# Reshaping a nanobody against a methylated-DNA-protein-cysteine methyltransferase domain

A glutamate, set in a loop just past a helix, gave this site a negatively charged landmark beside a stretch of leucines. The target was a methylated-DNA-[protein]-cysteine S-methyltransferase DNA binding domain-containing protein from Actinomycetes, and the binder was a nanobody. Every effect below was computed at the interface of a predicted structure, and none was measured.

Target sequence: MTSLEQPPDSAPGRDPAGFGGLVAAVVRAIPAGRVLSYGDIAELLERGGPRQVAAVMAAGAPGTAGWPWWRVVRADGSLPERLRPAALAEYRAEGTPLRAAADRPDMRRARWTPDAGELGELDRLHAALSVRRDPMDA

Starting nanobody: EVQLVESGGGLVQPGGSLRLSCAASGGTSSINNMGWFRQAPGKEREFVAAILRSLRYTAYADSVKGRFTISADNSKNTAYLQMNSLKPEDTAVYYCAKIRFPYLSDWGQGTLVTVSS

Modelled complex:
Amino acid sequence: MTSLEQPPDSAPGRDPAGFGGLVAAVVRAIPAGRVLSYGDIAELLERGGPRQVAAVMAAGAPGTAGWPWWRVVRADGSLPERLRPAALAEYRAEGTPLRAAADRPDMRRARWTPDAGELGELDRLHAALSVRRDPMDA
Amino acid sequence: EVQLVESGGGLVQPGGSLRLSCAASGGTSSINNMGWFRQAPGKEREFVAAILRSLRYTAYADSVKGRFTISADNSKNTAYLQMNSLKPEDTAVYYCAKIRFPYLSDWGQGTLVTVSS
């Protein structure tokens, strides 16, 4: 297990500004107990569409260990059946509003609507990203 | 490249009203997700209002809720901030920016609002 002994001079890095990285950033911002649909994410990014967002979610975007994948759902709150048991466990742990059948989030109650504090944090995040503008850091 | 230009600022007495505009131009600009921020002298810039059309949602800072209304007119590619019942503490330079979650972009240059007797 050798591995990361040699710092590269200028490693070709990841592309955190790429579409997958932007999707991952939105997903990590969704608070516990809230969800967004694939279409919601595409519209917030103003890039791509729900299919492209779904493809990122299926691929398990880079750096996604521990990311809250269950907080991104179809427009009706559903996920692929294979993922449902794990997602339901997360929803119960986070207190995500569920439909009466308790099979998926109740989108009317669970959809994330960022509050003033969360929106104010975008300004702070933007400033930090602008200082590091160059993707060479990534 | 989107350019945002704020306008509509000015001097107004307490209790008065102003309507700010944020006109977007350049590129394939959109005003679907827009925010207004303000900065008083010597203070940090603070959030005022946002419209997130994708979520059919608007949000306001507690200090302006009930007095300010954000809106957008896609046909004019312009977002608006209607400010009613203005108070001296609303005095600031007001900026608009596009919200491109998880960050802000395309800041305007700002328009000054002064609320004073």

Numbering runs sequentially along each chain, not by an antibody scheme. All substitutions were in the binder, and each mutant was built on and compared with the working design, the best so far.

At the start, the binder's S30 and K98 made polar contacts with target E46. Its CDR2 lay against target E43, L44 and P114, while CDR3 and the framework covered the target helix bearing L119, L122, D123 and H126.

## 1. L104I

With L104I in CDR3, predicted binding was improved. Like leucine, isoleucine touched target L122 and D123 and kept a backbone hydrogen bond to target H126. The gains lay elsewhere: binder I99 reached target L122, and binder N33 hydrogen-bonded to target E46. Branching closer to the backbone may have settled the loop differently. This became the working design.

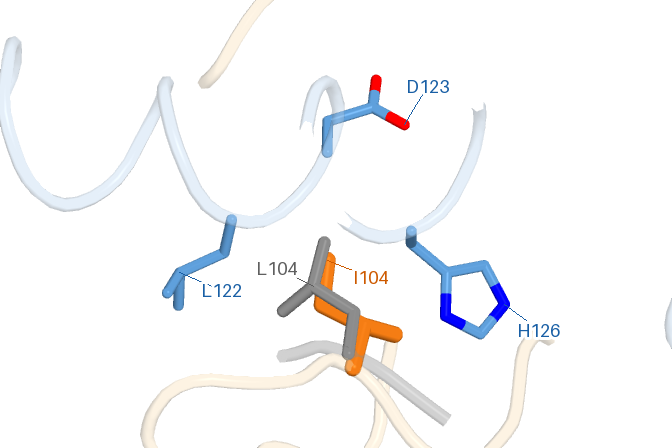
L104I beside target L122, D123 and H126, with the old binder laid onto the new pose, the old side chain gray, the new one orange and target residues blue. Throughout, dashed lines are the polar contacts of just the one model drawn; the description keeps to bonds found in a majority of the models.

## 2. Y103F/I104M

Y103F/I104M was predicted to impair binding. The ring at CDR3 position 103 shifted from target L125 to H126. Methionine kept the backbone hydrogen bond but lost the packing against target L122 and D123, and binder N33 lost its bond to target E46. Either substitution could have been responsible.

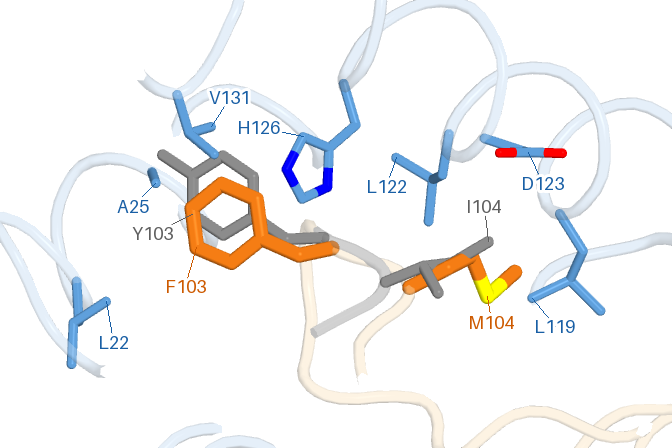
Y103F/I104M, with target residues including L122, D123 and H126.

## 3. N32D/I104L

N32D/I104L came out behind in the prediction. In CDR1, aspartate lost asparagine's faint contact with target E46, perhaps through charge repulsion. Restoring leucine preserved the contacts at 104, but binder I99 left target L122, mirroring the first mutant. Binder P102 also lost target V26, though binder F101 gained target A29.

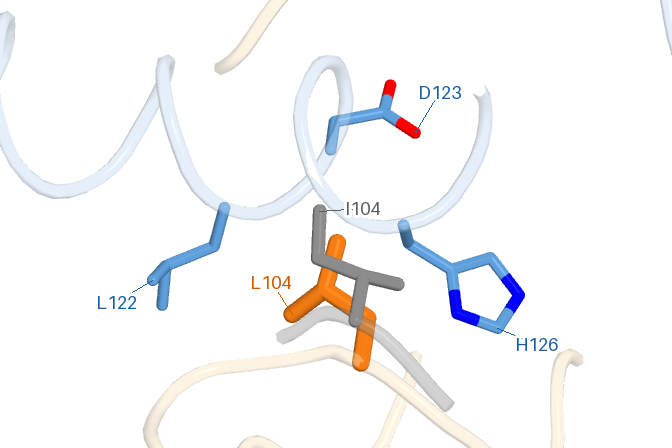
I104L near target L122, D123 and H126.

## 4. S30G/I104E

For S30G/I104E, the predicted effect was strongly negative, and the complex could not be modelled reliably. Glycine removed the CDR1 hydroxyl that had bonded to target E46. Glutamate brought a negative charge to a position facing target L122 and the acidic D123. Both were plausible liabilities.

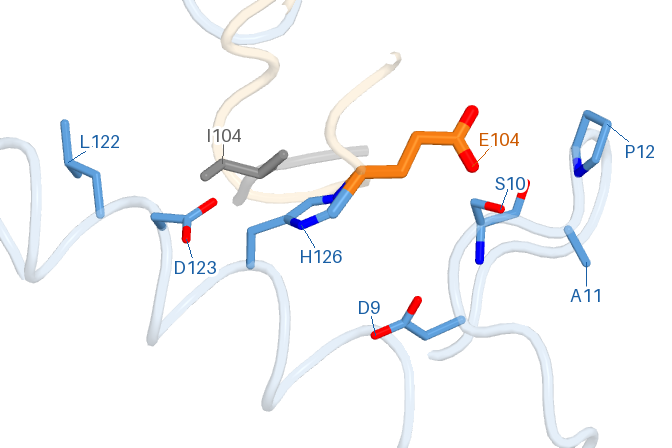
I104E, with target residues including L122, D123 and H126.

## 5. L55I/Y103I

L55I/Y103I sharply reduced predicted binding. In CDR2, I55 retained target D40 and L44 and added R111 and T113, while I103 still met target L125. The contacts did not explain the drop, a reminder that touching more residues need not mean a better fit.

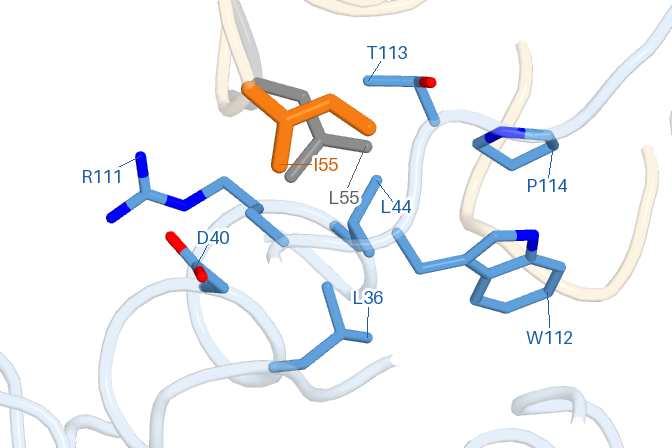
L55I among target D40, L44, R111 and T113.

## 6. Y103D/S105R

The CDR3 pair Y103D/S105R fell far behind in the prediction. Aspartate traded target L125 for H126, and arginine, like the serine before it, found no lasting partner. Binder S30 and N33 lost their bonds to target E46, and binder I99 lost target L122, suggesting a disturbance well beyond the substituted positions.

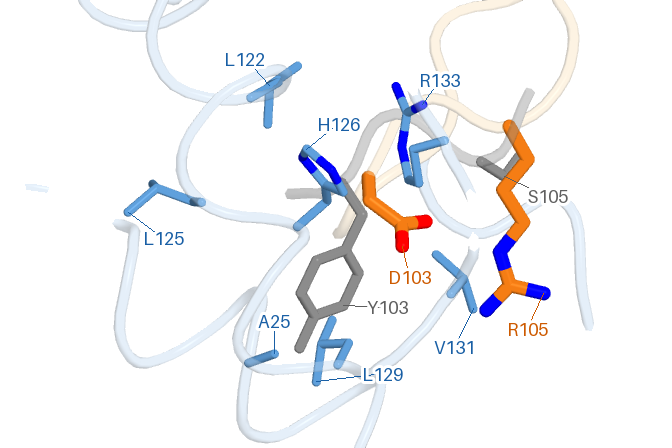
Y103D/S105R, with target residues including L122, L125 and H126.

## 7. A59L

A59L, in CDR2, had a negative predicted effect. Alanine had only grazed target P114 and L119, whereas leucine pressed against target D115, A116 and L119. Binder S54 also gained a hydrogen bond to the backbone of target E43. These additions did not account for the decline, though leucine may have been too bulky here.

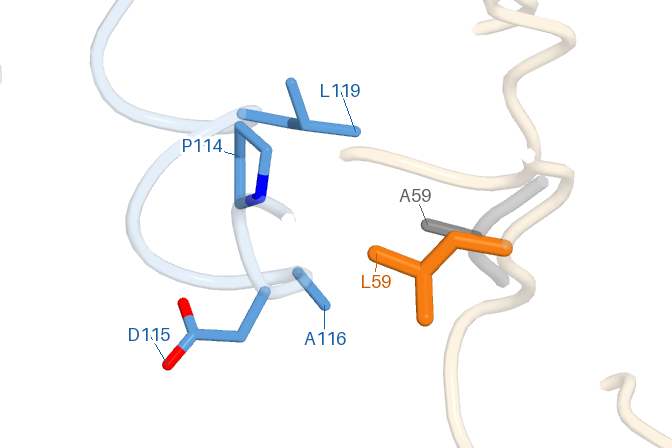
A59L beside target P114, D115, A116 and L119.

## 8. T28D/P102V

With T28D/P102V, predicted binding was greatly reduced, and no dependable pose emerged. T28 in CDR1 had made no consistent contact, but P102 in CDR3 had rested against target A25, V26 and A29. Proline restricts the backbone, so replacing it may have loosened the loop, although the added aspartate could also have contributed.

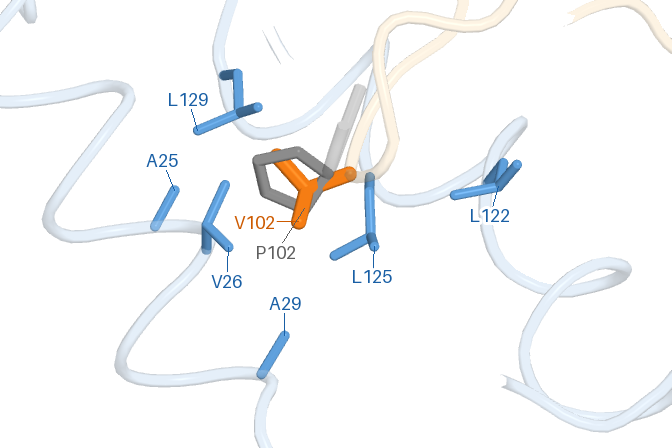
P102V, with target residues including A25, V26 and A29.

## 9. T28I/A59G

T28I/A59G was predicted to impair binding. Position 28 stayed clear of the target with either side chain. Glycine gave up alanine's light touch on target P114 and L119, while binder Y57 gained contact with L119. Losing the methyl group or adding backbone flexibility may have been costly, but this pair did not isolate either substitution.

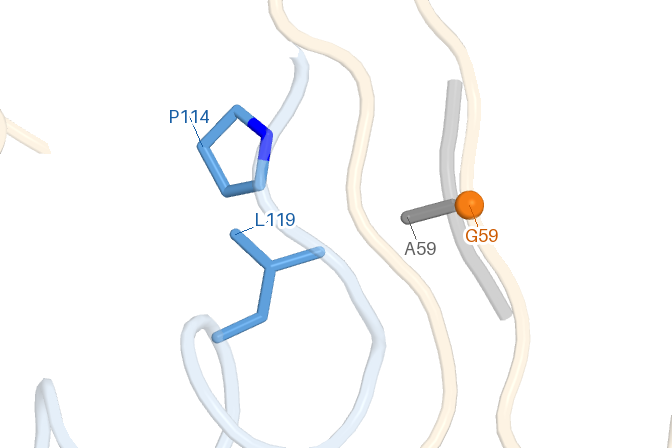
A59G near target P114 and L119.

## 10. Y57F/Y103N

The prediction placed Y57F/Y103N behind the working design. In CDR2, phenylalanine still lay against target T113 and P114 but, lacking the hydroxyl, lost the hydrogen bond to the P114 backbone. N103 merely brushed target L122, L125 and L129. A small polar side chain was probably a poor match for those leucines.

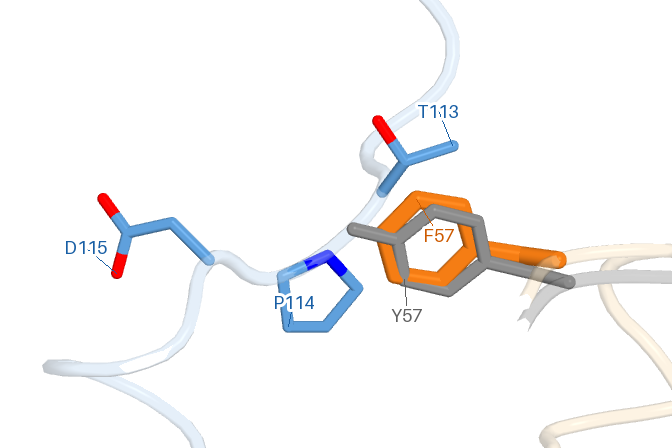
Y57F beside target T113, P114 and D115.

## 11. A59G/I99R

A59G/I99R had a strongly negative predicted effect, leaving the binder's placement uncertain. I99 in CDR3 had made a hydrophobic contact with target L122, which a charged arginine would be unlikely to replace. A59G had already appeared in a milder loss, so suspicion fell on I99R, although it was never tried alone.

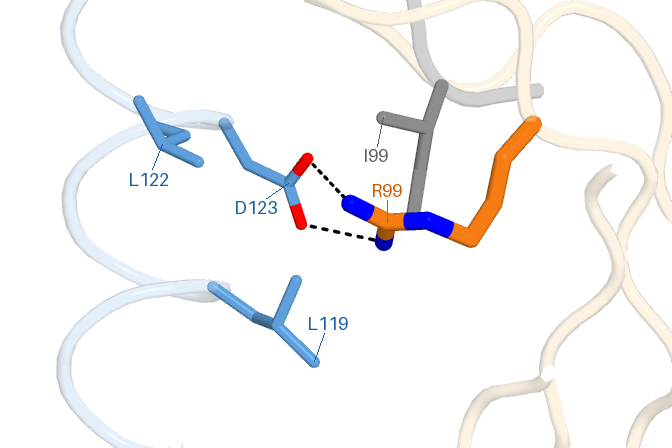
I99R near target L119, L122 and D123.

## 12. S54A/F101Y

S54A/F101Y came out ahead in the prediction. In CDR2, alanine kept serine's contact with target E43 and added L44, a natural partner for a methyl group. In CDR3, Y101 retained phenylalanine's contacts with target L44, W112, P114 and L122 and also reached L119.

Y101 formed a hydrogen bond with target L44 too, but it ran from backbone to backbone and did not use the new hydroxyl. The pair may have seated both loops more snugly around that leucine. Both substitutions joined L104I in the working design.

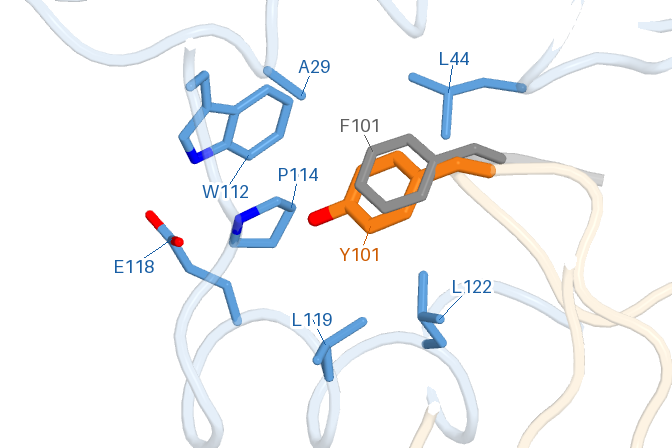
F101Y among target L44, W112, P114, L119 and L122.

## 13. N33K/A59M

N33K/A59M was predicted to impair binding severely, and the model gave no trustworthy arrangement. N33 in CDR1 had hydrogen-bonded to target E46 and the backbone of target E43. Lysine's charge might suit that acidic patch, but its length could have spoiled the geometry. Methionine also added bulk where leucine had fared poorly.

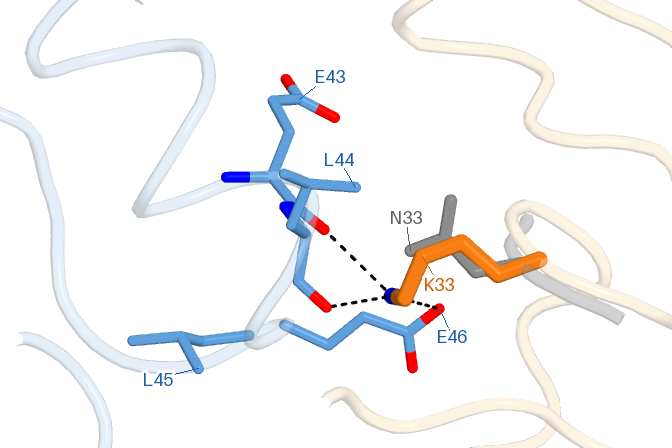
N33K near target E43, L44, L45 and E46.

## 14. A59T

After A59T, predicted binding was essentially unchanged. Threonine skimmed target D115 and A116 as well as P114 and L119, while binder A50 lost contact with target L119. The position seemed to tolerate a modest increase in size without rewarding it, and the working design kept alanine.

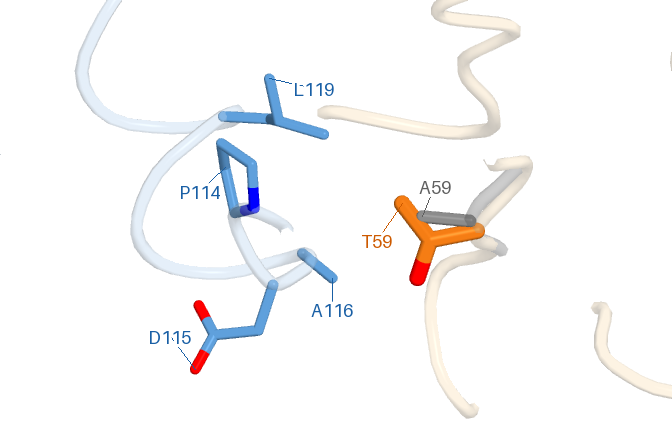
A59T beside target P114, D115, A116 and L119.

## 15. S30D/L55Q

For S30D/L55Q, predicted binding was much reduced, with no reliable pose to inspect. Aspartate replaced a hydrogen-bond donor to target E46 with a like charge. Glutamine put a polar amide where leucine had nestled against target D40, L44 and P114. Repulsion, poorer hydrophobic packing or both could have been at work.

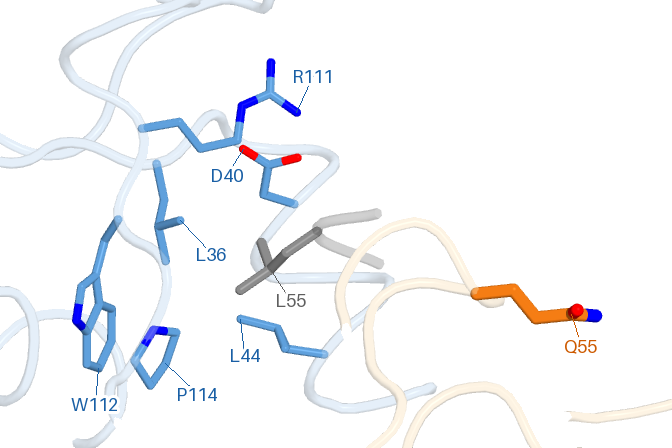
L55Q, laid onto the earlier design's pose, near target D40, L44 and P114.

## 16. N32L/L55V

N32L/L55V came out far behind in the prediction. The shorter V55 lost target D40, L44 and P114 and only grazed R111, W112 and T113. L32 leaned on target E46, and binder N33 gained a backbone hydrogen bond to that glutamate. Binder R100 lost its salt bridge to E46, instead contacting its backbone and target L45. The new contacts apparently did not offset the lost ones.

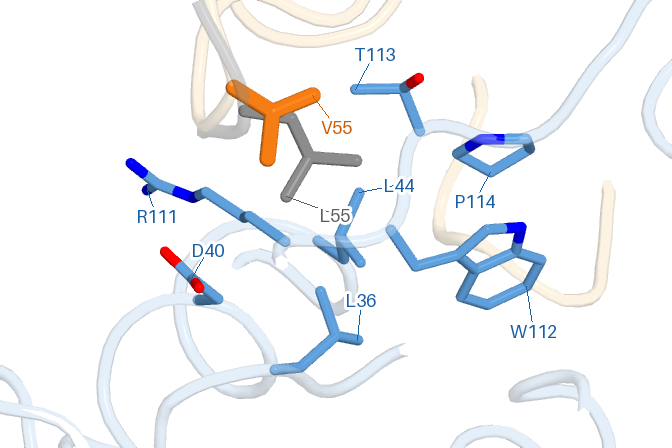
L55V, with target residues including D40, L44, R111 and T113.

## 17. N32Y/A54R

The predicted effect of N32Y/A54R was negative. R54 formed a salt bridge with target E43 but gave up target L44. Y32 settled against target E46, and binder N33 gained further contact there, yet the salt bridge from binder R100 disappeared again. Since leucine at 32 had accompanied the same loss, bulky side chains there may have displaced the arginine.

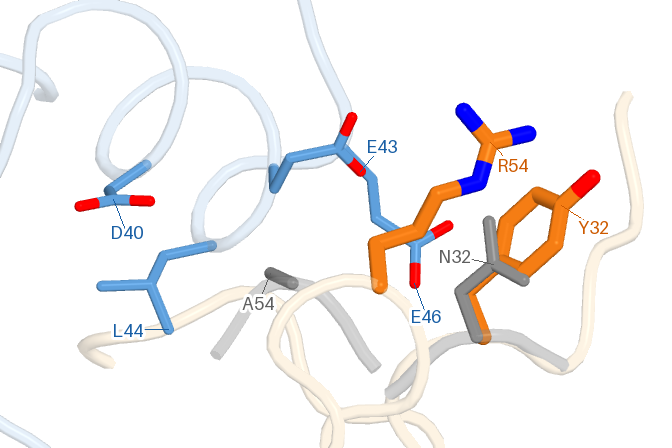
N32Y/A54R near target D40, E43, L44 and E46.

## 18. S30N/Y57S

S30N/Y57S was predicted to improve binding. Asparagine, a neutral donor like serine, kept the hydrogen bond to target E46. S57 retained target T113 but lost both the packing and the hydrogen bond with target P114. Binder L55 gained target T113, while binder A50 lost target L119.

The contacts offered no clear reason for the gain, and neither substitution was isolated. They did show that the tyrosine's hydrogen bond, also lost with Y57F, was dispensable in this setting. Both substitutions were carried forward.

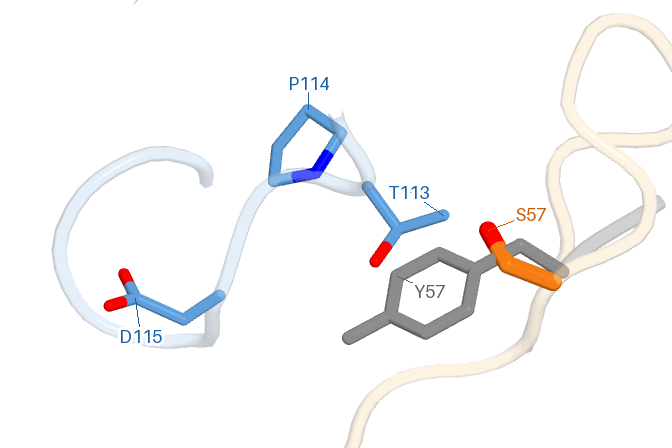
Y57S beside target T113, P114 and D115.

## What the predictions favored

The best design carried S30N/S54A/Y57S/F101Y/L104I. It came out far ahead of the starting nanobody in predicted binding, with a confidently modelled interface.

Final nanobody: EVQLVESGGGLVQPGGSLRLSCAASGGTSNINNMGWFRQAPGKEREFVAAILRALRSTAYADSVKGRFTISADNSKNTAYLQMNSLKPEDTAVYYCAKIRYPYISDWGQGTLVTVSS

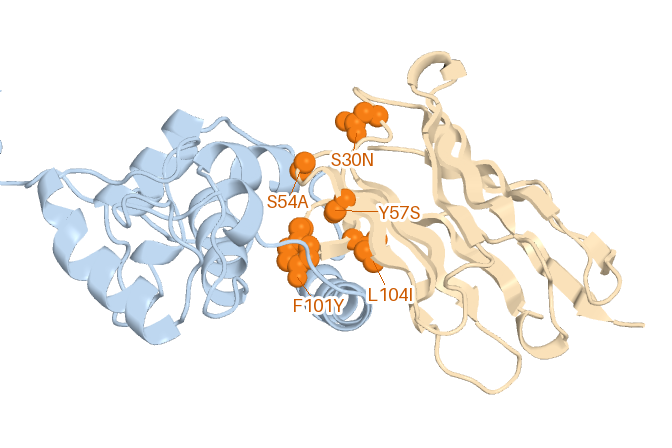
The final complex, with the target pale blue, the binder pale orange and side chains that differ from the start as orange spheres.

Around target E46, the predictions favored neutral hydrogen-bond donors at binder positions 30 and 33, with salt bridges from binder K98 and R100. Binder R45 supplied another salt bridge, to target D123.

On the hydrophobic surface, they favored an aromatic ring at binder 101 among target L44, W112, P114, L119 and L122. Alanine at 54 and leucine at 55 covered target L44, isoleucines at 99 and 104 covered target L122, and proline at 102 met target A25 and V26. Binder F47 and W107 added framework contacts along the helix bearing target L119 and D123. Small side chains sufficed at 57 and 59.

The clearest thing to avoid was leucine at 59, which reduced predicted binding on its own. The other cautions came from paired substitutions and were less certain: acidic residues at 30 or 32, bulk at 32, lysine at 33, charges at 99 or 104, and replacement of binder L55, P102 or Y103. Overall, the predictions favored preserving the polar network around target E46 while making small adjustments to the hydrophobic fit.